# Side-chain swaps in a nanobody designed against a Pseudomonadota hydroxylase

Target, a hydroxylase from Pseudomonadota (possibly a single domain): MSEADILDALHSVDDPEAGMSVVDLGLVYRVSASDNHVKVEMTMTSPACPLGDYLTDAVAEAVRRVSPDAEVEVVLVWDPPWTPERMSPEAQKRFGWTS

Starting nanobody: EVQLVESGGGLVRAGGSLRLSCAASLRTSPGVHVYMGWFRQDPGKEREFVAAINWDTGSTSYPDSVKGRFTISKDNARNAVYLQMNNLKPEDTAVYYCAVKLLYLRTLRTQDYWGQGTQVTVSS

A model of the two together, with the target as the first chain:
Amino acid sequence: MSEADILDALHSVDDPEAGMSVVDLGLVYRVSASDNHVKVEMTMTSPACPLGDYLTDAVAEAVRRVSPDAEVEVVLVWDPPWTPERMSPEAQKRFGWTS
Amino acid sequence: EVQLVESGGGLVRAGGSLRLSCAASLRTSPGVHVYMGWFRQDPGKEREFVAAINWDTGSTSYPDSVKGRFTISKDNARNAVYLQMNNLKPEDTAVYYCAVKLLYLRTLRTQDYWGQGTQVTVSS
Repeated sequence: MSEADILDALHSVDDPEAGMSVVDLGLVYRVSASDNHVKVEMTMTSPACPLGDYLTDAVAEAVRRVSPDAEVEVVLVWDPPWTPERMSPEAQKRFGWTS
Repeated sequence: EVQLVESGGGLVRAGGSLRLSCAASLRTSPGVHVYMGWFRQDPGKEREFVAAINWDTGSTSYPDSVKGRFTISKDNARNAVYLQMNNLKPEDTAVYYCAVKLLYLRTLRTQDYWGQGTQVTVSS
């Protein structure tokens, strides 16, 4: 399963407050895939965000669905800090002002 | 609560320039991301986006109708934003509103605040 296929699967993982995927929100910093190991490095919009465990668990589940034989590791990282400019152009239009 | 005070509007001939100012009663916070900007409105129409600045990063945005003619800038010390309007056209005539959008990073909810507006009139 390619890193691109894993990223595509993560588009199904929504932040329930925002109603947008973790990928569109720019929360996924890196996906690394090797033979039987998948590592996802991700963040939250704020260290005070209460959804950390929920979203990391949901990401791990989405990866297991497309890579059932892989060991899955999901790691929260905080450097660099998240900013709204990491969001997809579509997500930025939703939270900013439309042109 | 955010309070906004606009100034700098007035009458100018086509081709001229004006600089609008907006002072905000605003404090930045690690949990809140701030956009500031300008909108304009003709009577009976919806407010039209004119310019925005991401307060934290300095990144700016404009629609095509004003790009190259209008420039938004900020002054962190005065908690203020400015709109430099050059090469003004009669179609730029409108009430201009300063605006703030707060994005609460914990919840991704937003809150908008609006000034009372300043009239800009561009005569031919």

The site on the target comprised helical residues L25, P84, E85 and F95 and loop residues including T45, S46, W82, T83, W97 and T98. Numbering is sequential along each chain and follows no antibody scheme.

All structures and effects reported here were computed from structure predictions, and none was measured. Each variant was compared with its parent, the best design up to that point. The starting nanobody could not be placed reliably on the target.

## H33I + A52I + A99M + T107Y

Judged against the parent, this variant's predicted hold on the target was looser. The swaps added hydrophobic or aromatic bulk across CDR1, CDR2 and CDR3. Neither design had a dependable pose, so contacts could not explain the loss.

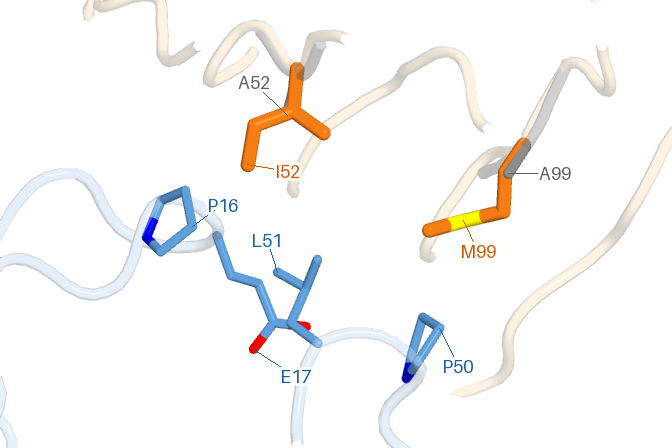
A52I and A99M near target P16, E17, P50 and L51, with the old binder laid onto the new pose (old side chains gray, new ones orange, target residues blue). Dashes in these pictures mark polar contacts in a single prediction; the description keeps to bonds found in a majority of the models.

## D56N + V100G

The computed verdict on D56N + V100G was an impaired binder. One swap removed a negative charge from CDR2, and the other removed a branched side chain from CDR3. Placement remained uncertain, and the two effects could not be separated.

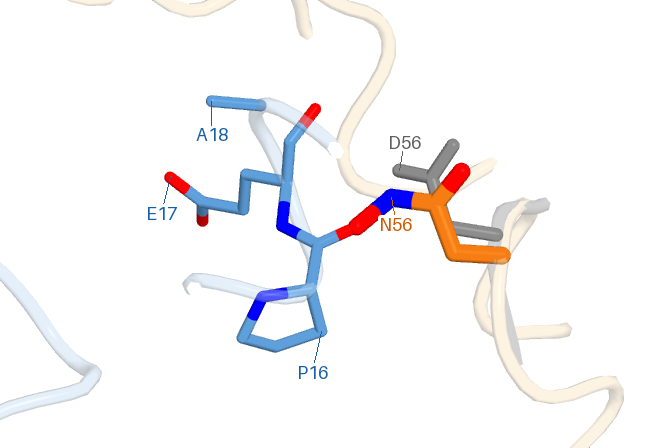
D56N near target P16, E17 and A18, with the old binder laid onto the new pose.

## T107R

T107R probably left the binder holding the target about as tightly as before. Replacing a small polar CDR3 residue with a long cationic one produced no well-defined interface, and the parent was kept.

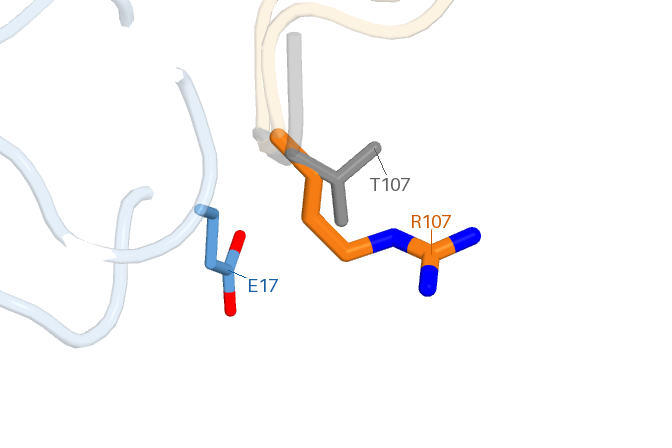
T107R shown with target E17.

## D112I

With D112I, binding was expected to be poorer. The swap exchanged a CDR3 carboxylate for a branched hydrocarbon. No trustworthy contacts were available to account for the decline, and the starting nanobody remained the parent.

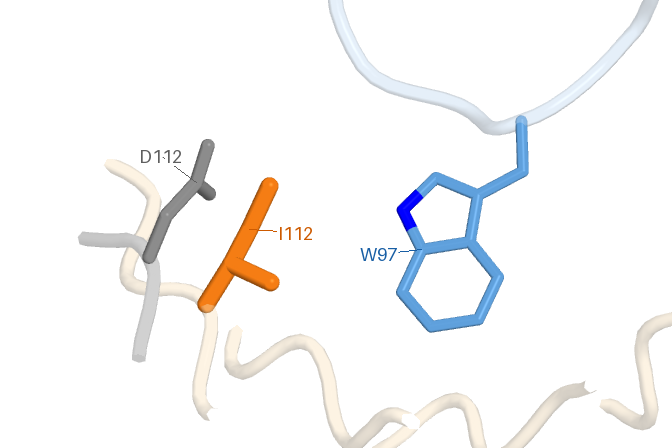
D112I shown with target W97.

## Y35F + S59I + V100G + K101R

Modeling suggested that the binder gained affinity with these swaps, and a defined interface emerged. In CDR1, F35 lay against target P84 and W97, while I59 in CDR2 rested on target E85. In CDR3, R101 hydrogen-bonded to the backbone of target F95 and lay against target W97, which binder G100 only grazed.

Phenylalanine lacks the hydroxyl of tyrosine and plausibly suited the nonpolar proline and tryptophan rings. Arginine offers a flat, hydrogen-bond-donating group that can also lie along an aromatic ring. No single swap could be credited, and V100G had already appeared in a poorer variant. All four were carried forward.

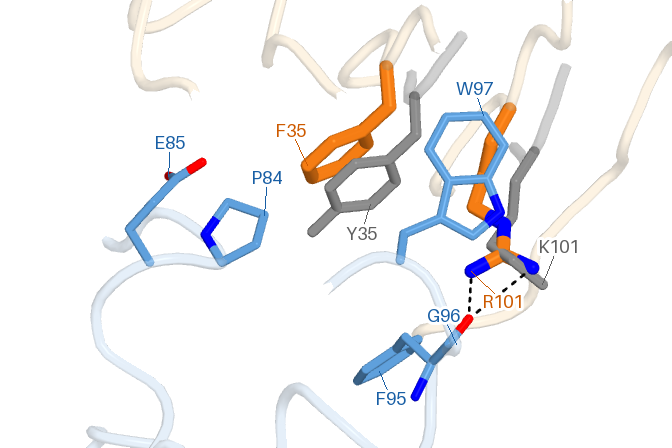
K101R and Y35F with target P84, E85, F95, G96 and W97.

## R101Y + L108V

The model indicated severely impaired binding for R101Y + L108V. In the parent, binder R101 had engaged target F95 and W97, and binder L108, also in CDR3, had contacted target T45 and W82. The variant lost its defined pose. Tyrosine may have failed to reproduce the backbone hydrogen bond, or valine may have been too short to reach its partners. Neither was kept.

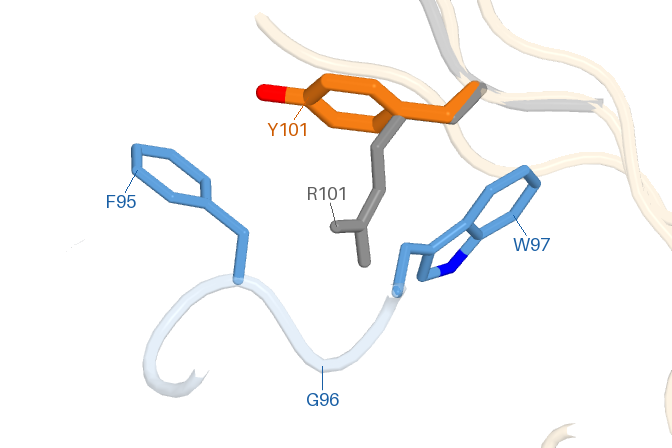
R101Y near target F95, G96 and W97, with the variant laid onto the parent's pose.

## L103F

Relative to the parent, the L103F variant's predicted grip was far firmer. The CDR3 leucine had touched only target P84, whereas phenylalanine reached target W82, P84 and F95. Elsewhere, binder L105 gained contact with target P84, and binder P63 with target S99.

The larger, flat ring probably filled the space among the target's proline and aromatic side chains more completely. Because the swap was made alone, the gain could be assigned to it. This variant became the parent.

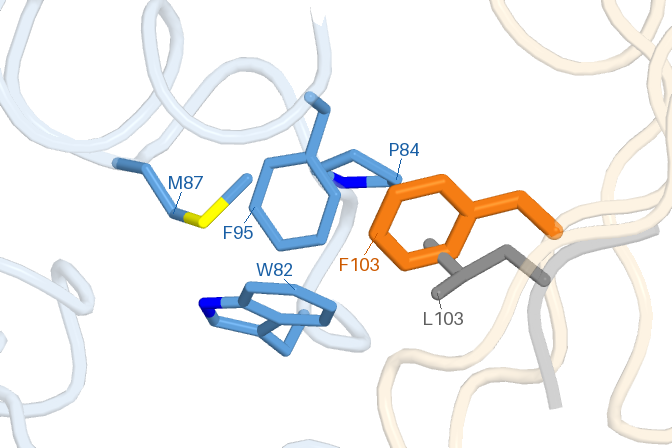
L103F with target W82, P84, M87 and F95.

## G37N

G37N was predicted to be a much poorer binder. The CDR1 glycine had just brushed target W97, and with asparagine the complex could no longer be placed with confidence. So light a contact hardly explained the loss. More likely, there was no room for a polar side chain beside the tryptophan or within the nanobody's own fold.

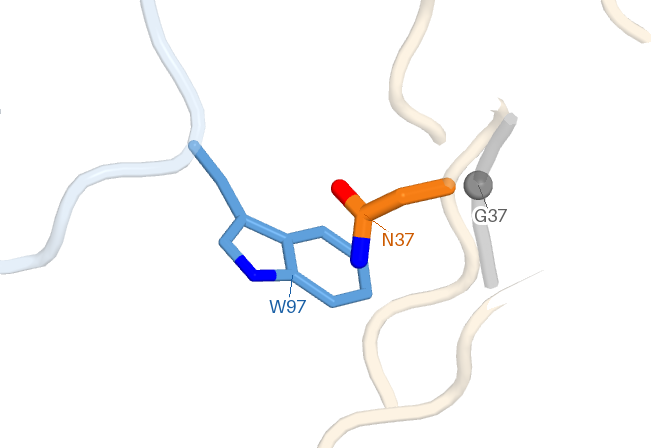
G37N near target W97, with the variant laid onto the parent's pose.

## L108M

L108M probably left the binder attached much less tightly. Binder L108 had nestled against target T45, W82 and F95, but the methionine variant had no settled pose. Both residues are hydrophobic and similar in size, so the result pointed to shape: branched leucine may have fitted this patch in a way that a linear, flexible chain could not. Leucine was retained.

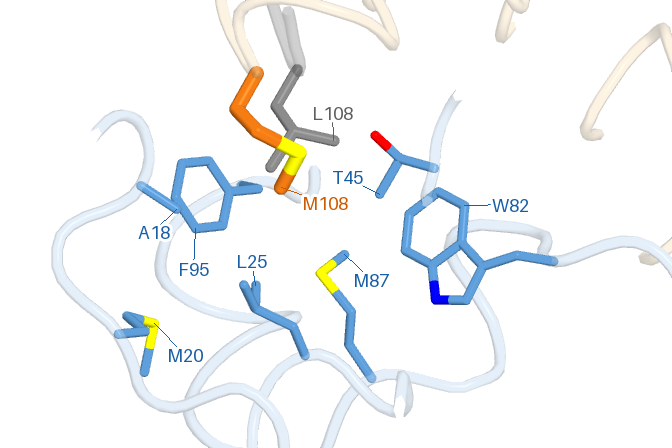
L108M with target A18, M20, L25, T45, W82, M87 and F95.

## A52G + N54G + I59F + R106D

With these four swaps, binding was expected to be far poorer, and the pose became uncertain. In the parent's CDR2, A52 had touched target W97, N54 had hydrogen-bonded to target E85, and I59 had rested on that same glutamate. Binder R106 in CDR3 had lain against target A48 and C49.

The glycines removed a methyl group and a hydrogen-bonding amide, while the other swaps added a ring and reversed a charge. Any of these could have contributed, and the set was discarded.

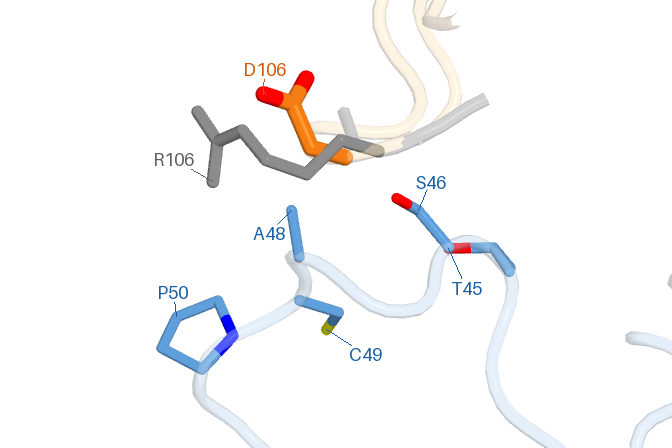
R106D with target T45, S46, A48, C49 and P50.

## F35G + G100R + F103M + L108T

Modeling suggested a large loss of affinity for this variant, which had no reliable placement. Binder F35, F103 and L108 had together covered target T45, W82, P84, F95 and W97. The swaps stripped away two aromatic rings and made position 108 smaller and more polar. They also put a long charged chain where binder G100 had skimmed target W97. Loss of nonpolar packing was a plausible cause, though no swap was isolated.

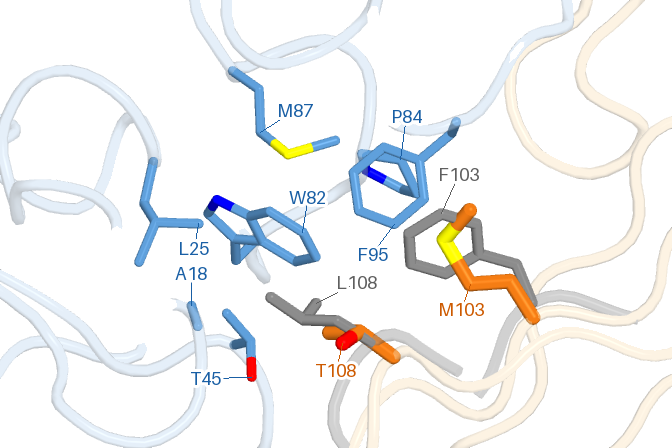
L108T and F103M near target A18, L25, T45, W82, P84, M87 and F95, with the variant laid onto the parent's pose.

## L105F

For L105F, the model returned greatly impaired binding. Binder L105 in CDR3 had contacted target W82 and P84 and used its backbone to hydrogen-bond to target T45. With phenylalanine, the interface was no longer well defined. The ring may have been too large beside binder F103, displacing the loop and its backbone bond. The swap that had helped at position 103 thus did not transfer to 105.

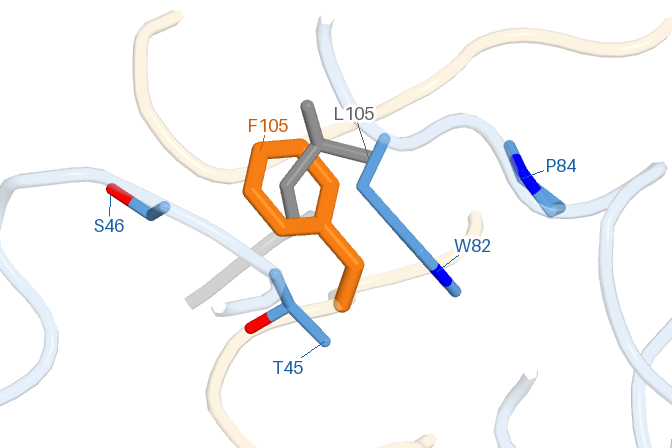
L105F with target T45, S46, W82 and P84.

## A52K + R101D

Compared with the parent, this variant's modeled hold was far looser, and its orientation was unresolved. Binder A52 and R101 had both contacted target W97. Lysine introduced a long charged chain in place of a methyl group. Aspartate was short and anionic, poorly suited to replacing arginine's hydrogen bond to the backbone of target F95. Either change could have disturbed the packing around the tryptophan.

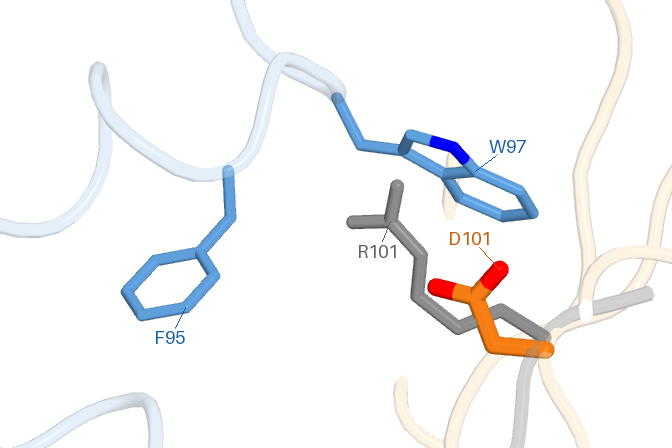
R101D near target F95 and W97, with the variant laid onto the parent's pose.

## S61N + G100N + R101L + D112E

The computed verdict here was a severely impaired binder, with no dependable pose. Binder S61 in CDR2, and G100 and D112 in CDR3, had made only glancing contact with target W97, and each was enlarged. Binder R101 had made the more substantial contacts, and a leucine side chain could not hydrogen-bond to target F95. That made R101L a reasonable suspect, although crowding by the other swaps was not excluded.

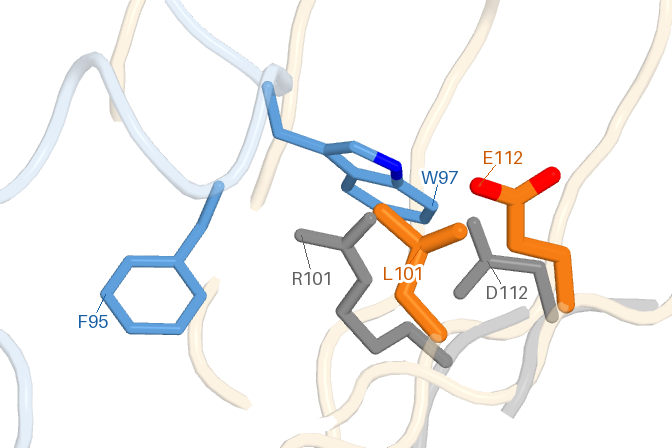
R101L and D112E near target F95 and W97, with the variant laid onto the parent's pose.

## M36I + N54L + I59L + R101Y

These swaps probably left the binder holding the target far less tightly, and its position became unclear. Binder M36 in CDR1 had only grazed target W97. N54L removed the amide that bonded to target E85, and I59L reshaped the neighboring contact with that residue. R101Y again replaced the arginine that engaged target F95 and W97. The loss may have reflected disruption of both polar anchors.

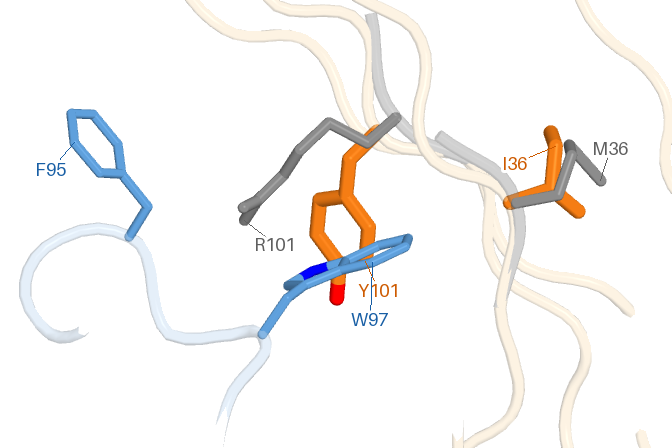
R101Y and M36I near target F95 and W97, with the variant laid onto the parent's pose.

## F35I + N54F + R101Y + R106W

Binding was expected to be much poorer with this combination, for which no credible pose was found. F35I removed the ring lying against target P84 and W97, and R106W placed a bulky indole where arginine had met target A48 and C49. N54F and R101Y replaced the side chains bonded to target E85 and F95. Added aromatic surface apparently did not compensate, but the individual effects were unresolved.

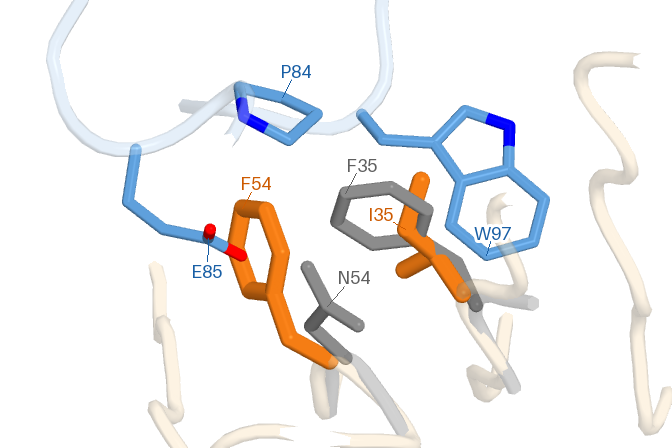
N54F and F35I near target P84, E85 and W97, with the variant laid onto the parent's pose.

## S61N + R106S

Modeling suggested that the binder gained affinity upon S61N + R106S. Binder position 61 exchanged a faint contact with target W97 for packing against target T98. At binder position 106, arginine's contacts with target A48 and C49 gave way to a hydrogen bond from serine to target S46. The contact between binder P63 and target S99 was lost.

A small hydroxyl-bearing residue may have suited the target's S46 loop better than a long charged one, while asparagine's extra length may have brought target T98 within reach. S61N had also appeared in a much poorer variant, alongside different swaps, so its own contribution remained uncertain. Both swaps were kept.

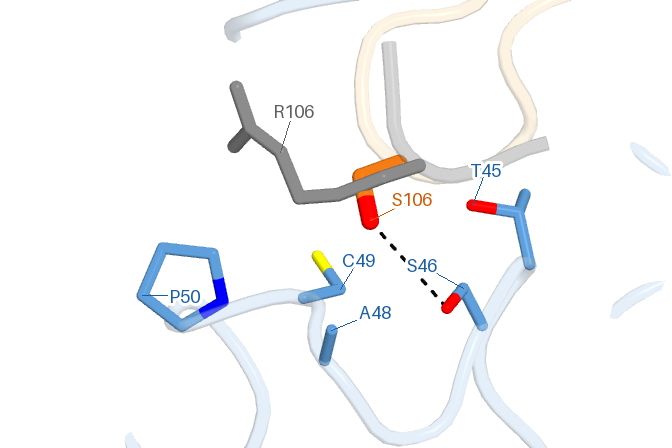
R106S with target T45, S46, A48, C49 and P50.

## I59R + L108Y

The model indicated heavily impaired binding for I59R + L108Y, and the defined interface disappeared. Binder I59 had rested on target E85. Arginine could in principle have paired with that glutamate, but no such benefit was evident. Tyrosine may have overfilled the space that binder L108 occupied against target T45, W82 and F95, consistent with a need for leucine's shape. The parent was retained.

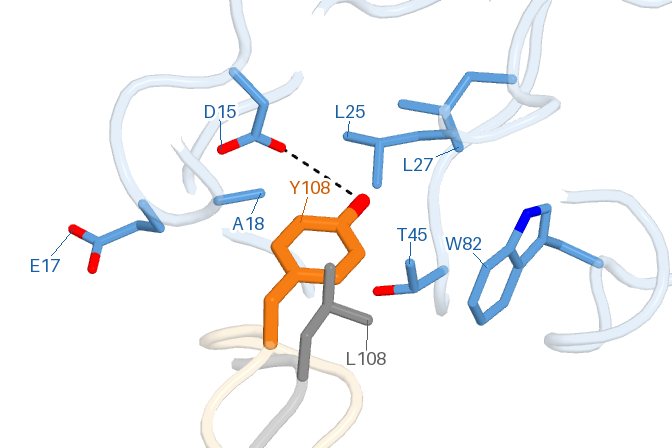
L108Y with target D15, E17, A18, L25, L27, T45 and W82.

## The final design

The best design carried Y35F + S59I + S61N + V100G + K101R + L103F + R106S. It had a confidently modeled interface and was predicted to bind far better than the starting nanobody.

Final sequence: EVQLVESGGGLVRAGGSLRLSCAASLRTSPGVHVFMGWFRQDPGKEREFVAAINWDTGITNYPDSVKGRFTISKDNARNAVYLQMNNLKPEDTAVYYCAGRLFYLSTLRTQDYWGQGTQVTVSS

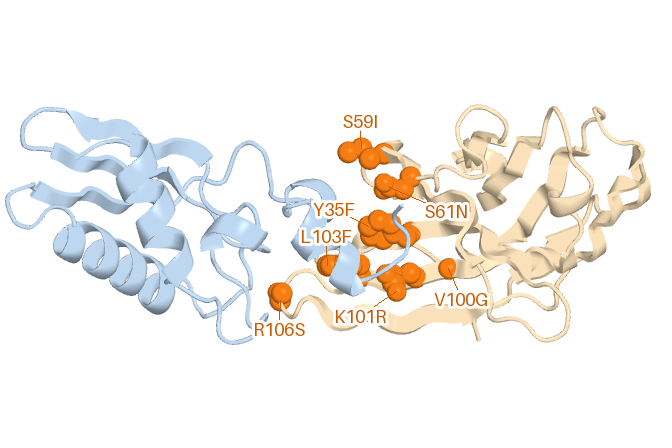
The whole final complex, with the target in pale blue, the binder in pale orange and side chains that differ from the start as orange spheres.

## What the predictions favored at this site

The predictions favored close nonpolar packing around target W82, P84, F95 and W97. Binder F35, A52, A99, R101 and framework residues F39 and F49 surrounded target W97. Binder F103, L105 and L108 covered the patch formed by the other three, with binder H33 adjoining target T83 and P84. Single swaps supported an aromatic ring at binder position 103, leucine at 105 and 108, and glycine at 37.

Hydrogen bonds complemented this core: binder R101 to the backbone of target F95, binder N54 and T57 to target E85, binder S106 to target S46, and the backbone of binder L105 to target T45. Binder I59 and N61 added packing against target E85 and T98, respectively. Support for arginine at 101, asparagine at 54 and 61, serine at 106, phenylalanine at 35 and isoleucine at 59 came only from combined swaps.

The predictions disfavored replacing binder L108, even with methionine, enlarging L105 to phenylalanine, and putting asparagine at position 37. Every variant that gave up binder R101 or N54 also fared much worse, always alongside other changes. Overall, the models favored side chains of the right shape and preserved hydrogen bonds over added hydrophobic bulk.